The target is a bacterial HicB family antitoxin from a toxin-antitoxin system.

Target sequence: MARRTTTVRIPEHLAETAEMVARGRGLSVNALLLEALEAEIERVKGDEDFMSRLRALTERDRQILDRLAE

Starting minibinder: SLMSVSLNGNRATIDFDVDEVKRQIRERAEKDGKELEVMYLSFFDNLLEEIEKHGELGAELFFGLFMFLSALENGELKEFMKMVTS

In silico complex, binder last:
């Protein structure tokens, strides 16, 4: 079984702030991160710059994509 | 849950099992239309390939992966794929 981890670095001051905010809200920092990511999904759907970068991942399968657009 | 998300120090991490994700993609394609299986798998493979090229991700690929896995877990993968194919 192939377990994968995908990691991004966050500025140190932001990570420290997230720990403080989580403590103040009675959340684990992991729960805060999950909540923030979930909340951001709907906003990002309206971000055309971001969405066009995701669309680039699908260009190789144009014929299948045409069927989905039907 | 398909993934776990954690913040340790200044590193935000998504953990997932590739084989289990692909199994659930195939299950989802059985419900959405078997012809979509190749497209779902191809997008996931492309995403993982880009991740591997860069080693440590920029926020875009990290968040894109989160969106894909979340959509799969919530039964919304077809809707997600429509957004990224327009």
């Amino acid at each position: 079984m192939a377990r994968r981890t995908t990691t991004v670095r966050i500025p140190e001051h932001l990570a420290e702030t997230a720990e403080m905010v989580a403590r103040g809200r009675g959340l684990s920092v992991n729960a805060l991160l999950l909540e923030a990511l979930e909340a951001e999904i709907e906003r990002v759907k309206g971000d055309e710059d971001f969405m066009s970068r995701l669309r680039a991942l699908t260009e190789r399968d144009r014929q299948i994509l045409d069927r989905l657009a039907e | 849950s398909l993934m776990s998300v954690s913040l340790n120090g200044n590193r935000a991490t998504i953990d997932f099992d590739v084989d289990e994700v692909k199994r659930q993609i195939r299950e989802r394609a059985e419900k959405d239309g078997k012809e979509l299986e190749v497209m779902y798998l191809s997008f996931f493979d492309n995403l993982l390939e880009e991740i591997e090229k860069h080693g440590e991700l920029g926020a875009e690929l990290f968040f894109g992966l989160f969106m894909f896995l979340s959509a799969l877990e919530n039964g919304e993968l077809k809707e997600f794929m429509k957004m990224v194919t327009s």

Every structure and binding effect described here is computed, not measured.

Step 1, F80Y, is worth a look because it is predicted to impair binding to the target. In the starting design, F80 on the binder's fourth helix rests against target L54. With tyrosine there, the binder cannot be placed reliably on the target, so there are no new contacts to read. The added hydroxyl may be costly to bury beside a leucine, and the starting design remains the current lead.

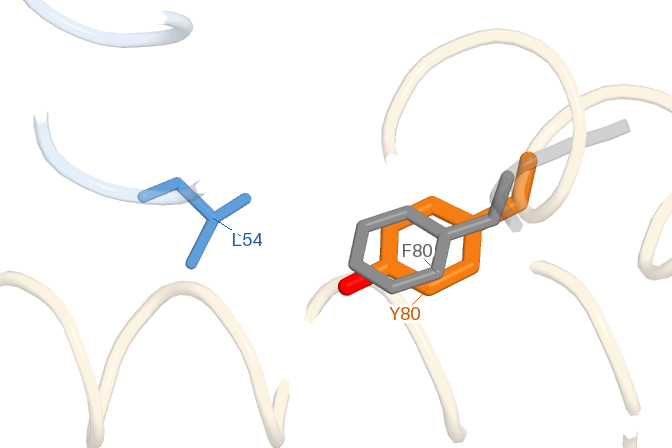
F80Y beside target L54, with the old side chain in gray, the new one in orange and the target in blue. In every panel, a dashed line is a polar contact in that particular model; the text follows the consensus of the predictions, so the two can differ.

In step 2, predicted binding after F16L is weaker. F16 sits on the binder's second strand, pairing backbone to backbone with target R4 and packing against it. The variant has no dependable modelled position. Leucine can form the same backbone hydrogen bonds, so the likelier loss is the flat ring, which suits the long side chain of an arginine.

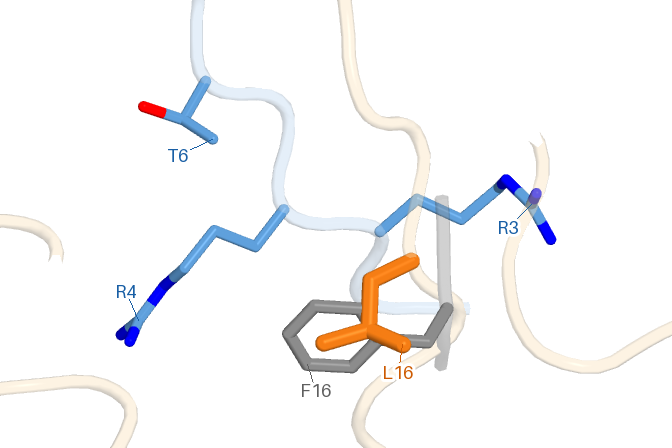
F16L with target R3, R4 and T6.

Here is the call for L7T, step 3: predicted binding is down. L7, on the binder's first strand, lies against target I10 and V29 and makes a backbone hydrogen bond to target N30. Where the variant would sit is uncertain, but a shorter, more polar threonine probably covers those hydrophobic residues less well.

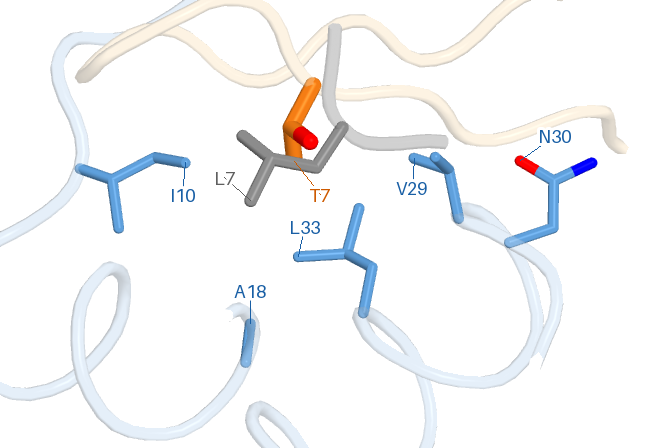
L7T among target I10, A18, V29, N30 and L33.

Introduce F66Y in step 4 and what you get is a decline in computed binding. From the binder's third helix, F66 fits against target L34, L37, E38 and I41, a largely hydrophobic helical face. No trustworthy complex emerges with tyrosine. As at binder position 80, the hydroxyl may give up water without finding a partner in return.

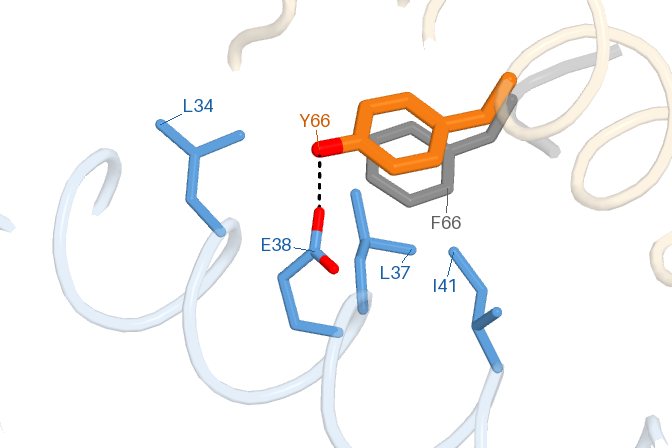
F66Y with target L34, L37, E38 and I41.

The D17F+N46Q change in step 5 is predicted to hurt binding badly. D17 on the binder's second strand touches target R3, while N46 on its second helix hydrogen-bonds to the backbone of target L57. Phenylalanine removes a negative charge beside an arginine, and glutamine may be too long to keep that bond. The variant has no clear binding arrangement, and either mutation could be responsible.

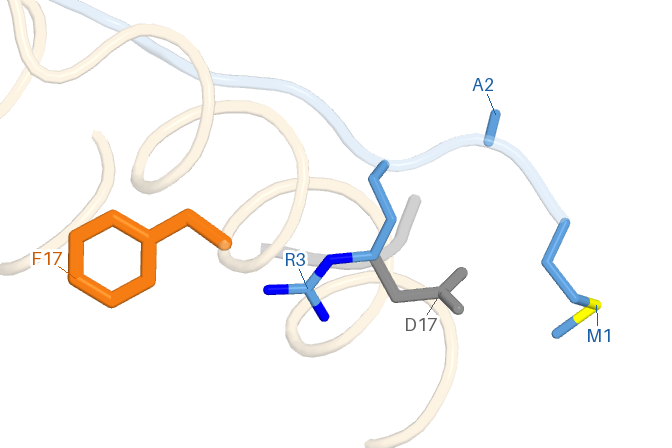
D17F near target M1, A2 and R3, with the variant overlaid on the earlier design's pose.

Step 6, D17W+V18W, deserves a look because it weakens modelled binding. Next to the contact between binder D17 and target R3, V18 on the binder's first helix pairs with the backbone of target A2 and packs against A2 and R4. Adjacent tryptophans could crowd this end of the target, though the complex is too uncertain to show it. The starting design is still the current lead.

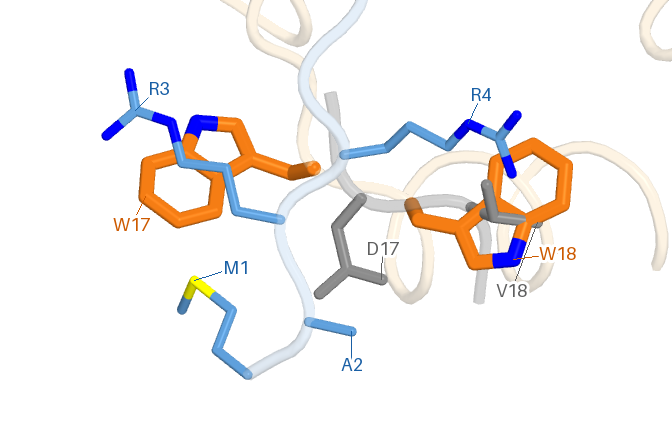
D17W+V18W with target M1, A2, R3 and R4.

In step 7, binding after R11E+F16Y is predicted to be stronger. On the binder's second strand, R11 touches target T7 but puts a positive charge close to target R9. E11 packs against both and removes that likely repulsion. Binder Y16 keeps the backbone pairing and packing with target R4 and adds a hydrogen bond to target T6.

Elsewhere, binder F43 and N46 gain packing with target L54 and L57, respectively. Binder L57 eases away from target T6, and binder M83 and V84 lose backbone hydrogen bonds to target R55 and T58. Both mutations make chemical sense, but neither can be credited alone. They go forward together in the current lead.

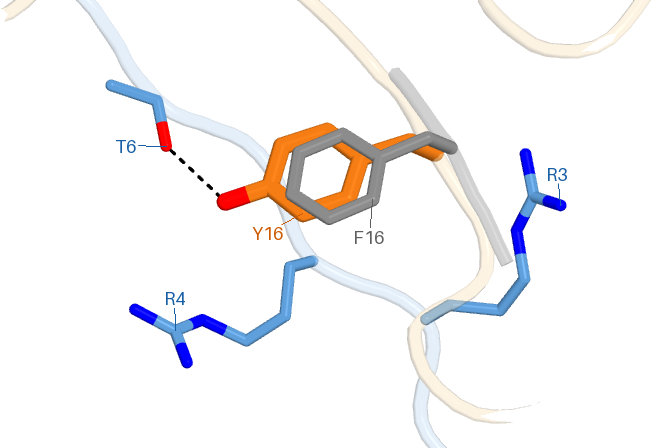
F16Y with target R3, R4 and T6.

For A12Q+F63R, step 8, the call is that predicted binding is sharply down. Binder A12 pairs with the backbone of target V8, and F63 on the binder's third helix meets target L37, E40, I41, V44 and F50. The variant finds no convincing placement. Arginine would bring a charge into a mostly hydrophobic patch, and glutamine might crowd the paired strands, but their effects cannot be separated.

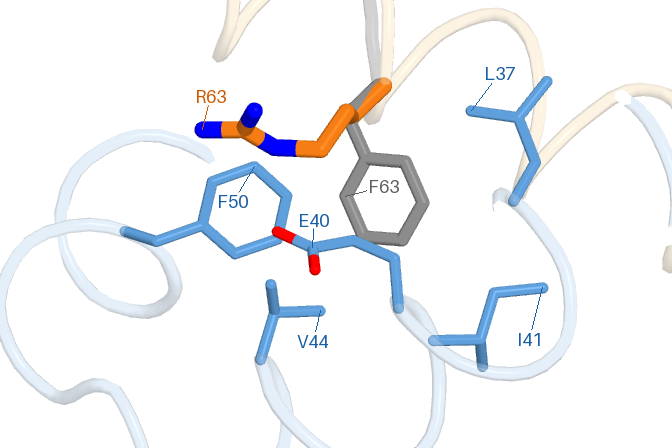
F63R among target L37, E40, I41, V44 and F50.

Introduce E60D in step 9 and you get essentially no shift in computed binding. E60, on the binder's third helix, packs against target F50 and R53 and forms a salt bridge with R53. The shorter aspartate keeps all of this, which may explain the tie, although binder F43 loses its packing with target L54. The current lead keeps E60.

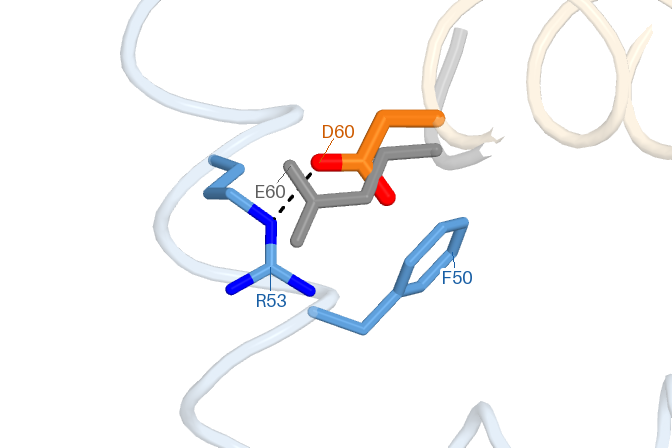
E60D beside target F50 and R53.

The L57N change in step 10 is about neutral for predicted binding. In the current lead, this binder loop leucine only grazes target T6, T7 and V8, and asparagine makes no consistent contact, so there seems to be little to lose. A salt bridge appears between binder E11 and target R9 without a clear benefit, and the mutation is not kept.

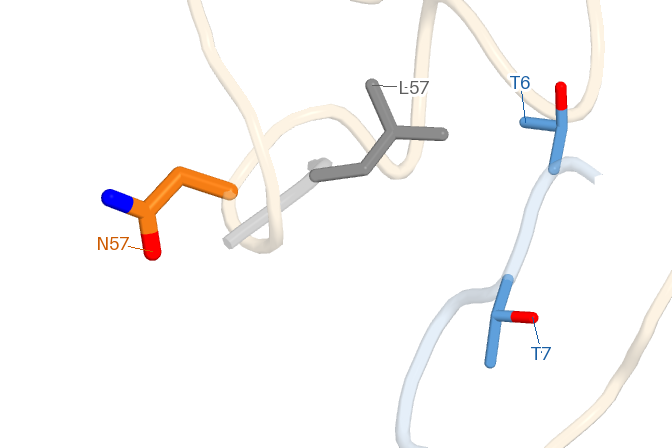
Binder L57N near target T6 and T7.

Step 11, T85S, is worth noting because it hardly moves modelled binding. T85 on the binder's fourth helix rests on target T58 and L65, whereas serine, lacking the methyl group, only brushes target R55 and T58. Binder E11 again gains its salt bridge, and binder F43 loses contact with target L54. The threonine's packing appears dispensable or compensated, and the current lead stands.

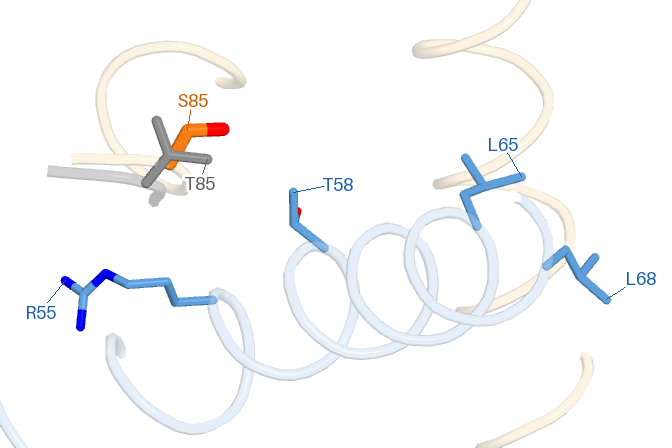
T85S with target R55, T58, L65 and L68.

In step 12, expected binding after V18W+L48Q is about the same. Binder W18 keeps valine's backbone pairing with target A2 and its packing against A2 and R4. Position 48, on the binder's second helix, scarcely reaches target R4 as either residue. Binder E11, E35 and N46 gain interactions with target R9, L68 and R60, respectively, while binder Y16 loses its bond to target T6 and binder F43 its packing with target L54.

Neither mutation is kept. Tryptophan evidently can fit at position 18, which casts some suspicion on D17W in step 6, although the backgrounds differ.

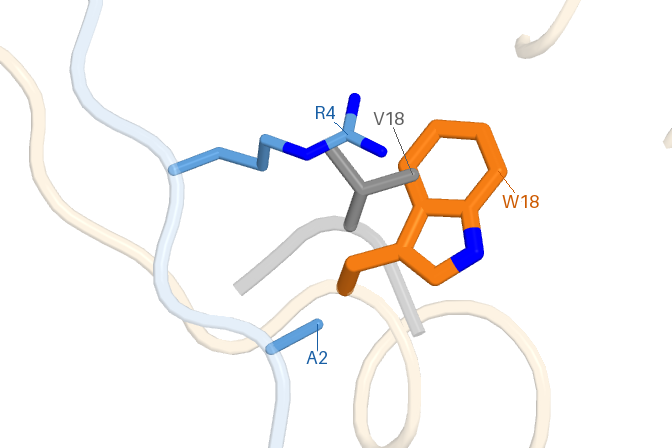
V18W beside target A2 and R4.

Here is the call for N10F+G64V, step 13: predicted binding is roughly flat. Binder loop residue N10 packs against target I10 and E12 and bonds to the I10 backbone through both its own backbone and its side chain. F10 keeps only the backbone pairing from those bonds and lies against target R9, E12 and A15. On the binder's third helix, V64 packs against target F50 and L54, which glycine hardly reaches.

Among other shifts, binder E49 gains a salt bridge with target R60, and binder F43 lets go of target L54 and L57. Gains and losses may cancel, and the current lead is unchanged.

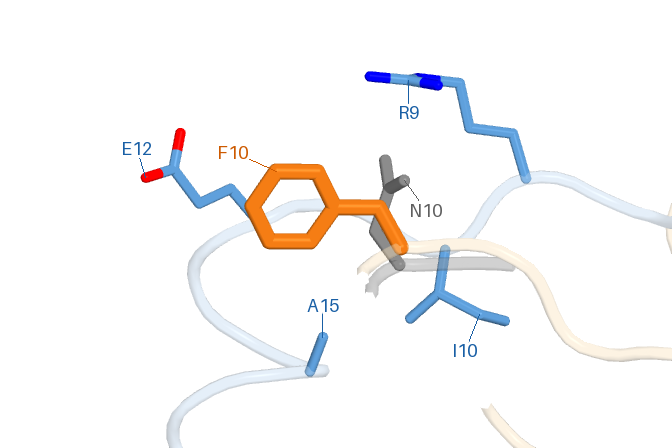
N10F with target R9, I10, E12 and A15.

Introduce F63L in step 14 and what you get is an improvement in predicted binding. Leucine retains the contacts with target E40, V44 and F50 but gives up L37 and I41. Binder D15 and F43 also lose packing with target T5 and L54, respectively, so the contacts do not explain the gain. A smaller side chain that stays hydrophobic may simply fit with less strain. F63L joins the current lead.

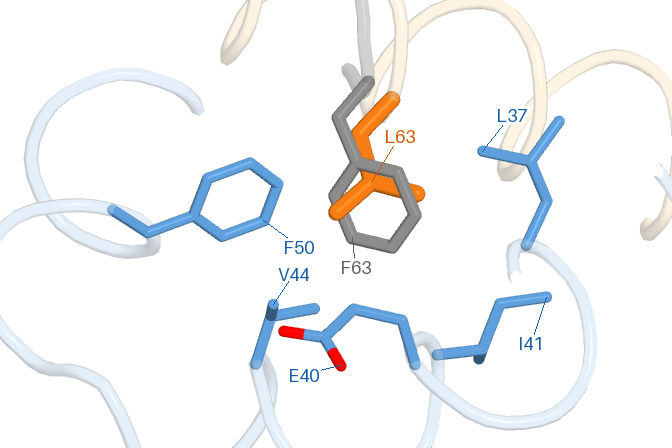
F63L among target L37, E40, I41, V44 and F50.

The E60D change, repeated in step 15, now helps computed binding. Binder D60 keeps the salt bridge with target R53 and the packing against target F50, but no longer packs against R53. Nothing there clearly accounts for a gain. Since the same mutation is neutral in step 9, its value may depend on the nearby binder L63. It is carried forward.

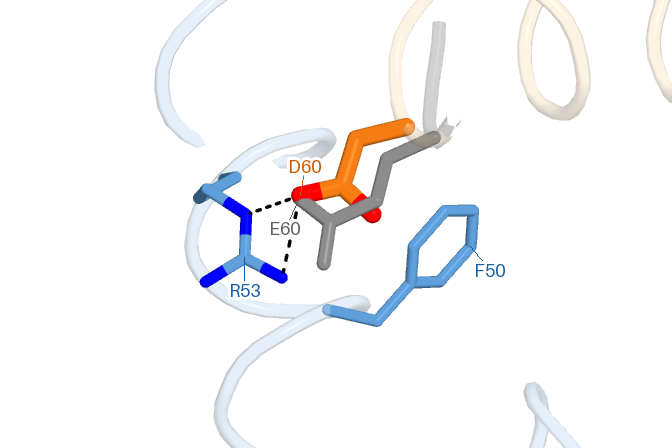
E60D with target F50 and R53.

Step 16, S6L+I14Q, merits a look because it is predicted to impair binding severely. Position 6 on the binder's first strand only skims target N30 and L33 before and after, and Q14 on its second strand keeps the backbone pairing with target T6. Binder V5, T13 and D15 gain contacts, but binder L7 loses its packing with target I10, and binder N10 its packing with target I10 and E12. Replacing a hydrophobic, strand-favoring isoleucine may unsettle the sheet, though S6L could contribute. Both are left behind.

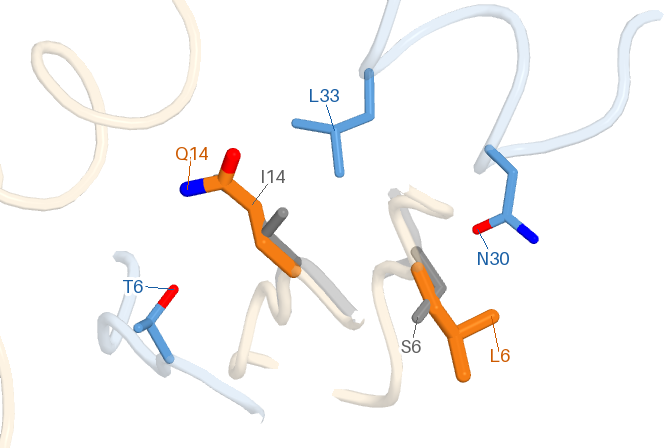
S6L+I14Q with target T6, N30 and L33.

In step 17, modelled binding after T13S+F43Y is stronger. On the binder's second strand, S13 keeps the hydrogen bond to target T7 but loses threonine's packing with target T5, which binder D15 now touches. On the second helix, binder Y43 still lies against target L57 and T58 and adds a hydrogen bond to the backbone of target L54, while binder V84 loses its backbone bond to target T58. The satisfied hydroxyl is a plausible contributor, but neither mutation is tested alone. Both are kept.

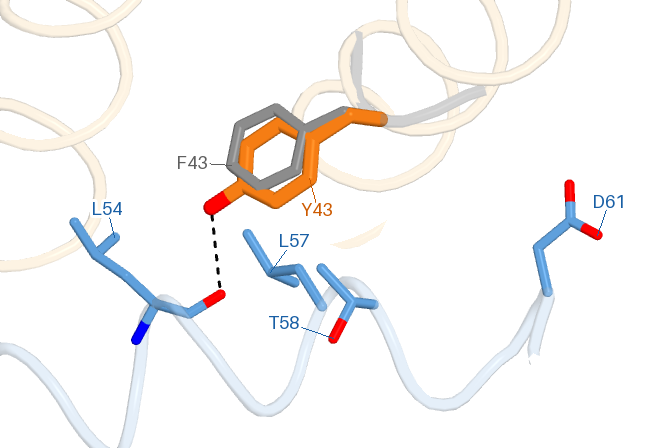
F43Y with target L54, L57, T58 and D61.

The best design overall carries R11E+T13S+F16Y+F43Y+E60D+F63L. It is predicted to bind far better than the start, and its interface is modelled with confidence.

Final sequence: SLMSVSLNGNEASIDYDVDEVKRQIRERAEKDGKELEVMYLSYFDNLLEEIEKHGELGADLFLGLFMFLSALENGELKEFMKMVTS

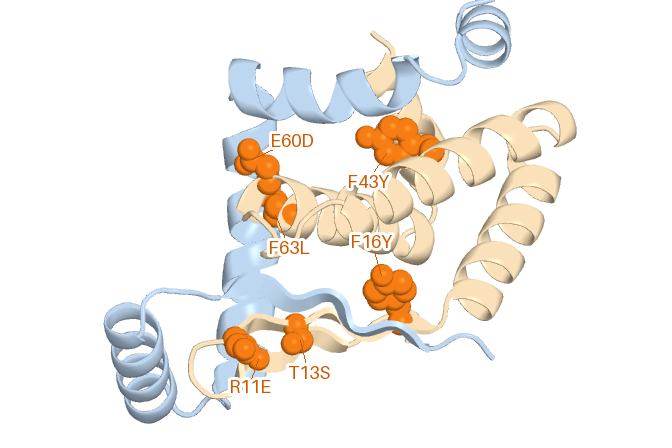
The whole final complex, with the target in pale blue, the binder in pale orange and the side chains that differ from the start as orange spheres.

Against this target, the predictions favor a binder that pairs with the target's N-terminal strand through the backbones of binder positions 10, 12, 14, 16 and 18. Along that stretch they favor an acid at 11 facing target R9 together with tyrosine at 16, and accept a small hydroxyl side chain at 13. Hydrophobic contact rests on binder L7 and F66, with leucine preferred to phenylalanine at 63. Aspartate at binder position 60 suits target R53, and binder Y43, introduced with S13, combines packing with a hydrogen bond to the target's backbone.

Tyrosine appears to suit sites where its hydroxyl finds a partner, and is disfavored at binder positions 66 and 80. The predictions also argue against threonine at 7, leucine at 16, and the pairs D17F+N46Q, D17W+V18W, A12Q+F63R and S6L+I14Q. Binder positions 57 and 85 tolerate the smaller polar residues tried, with no clear predicted gain.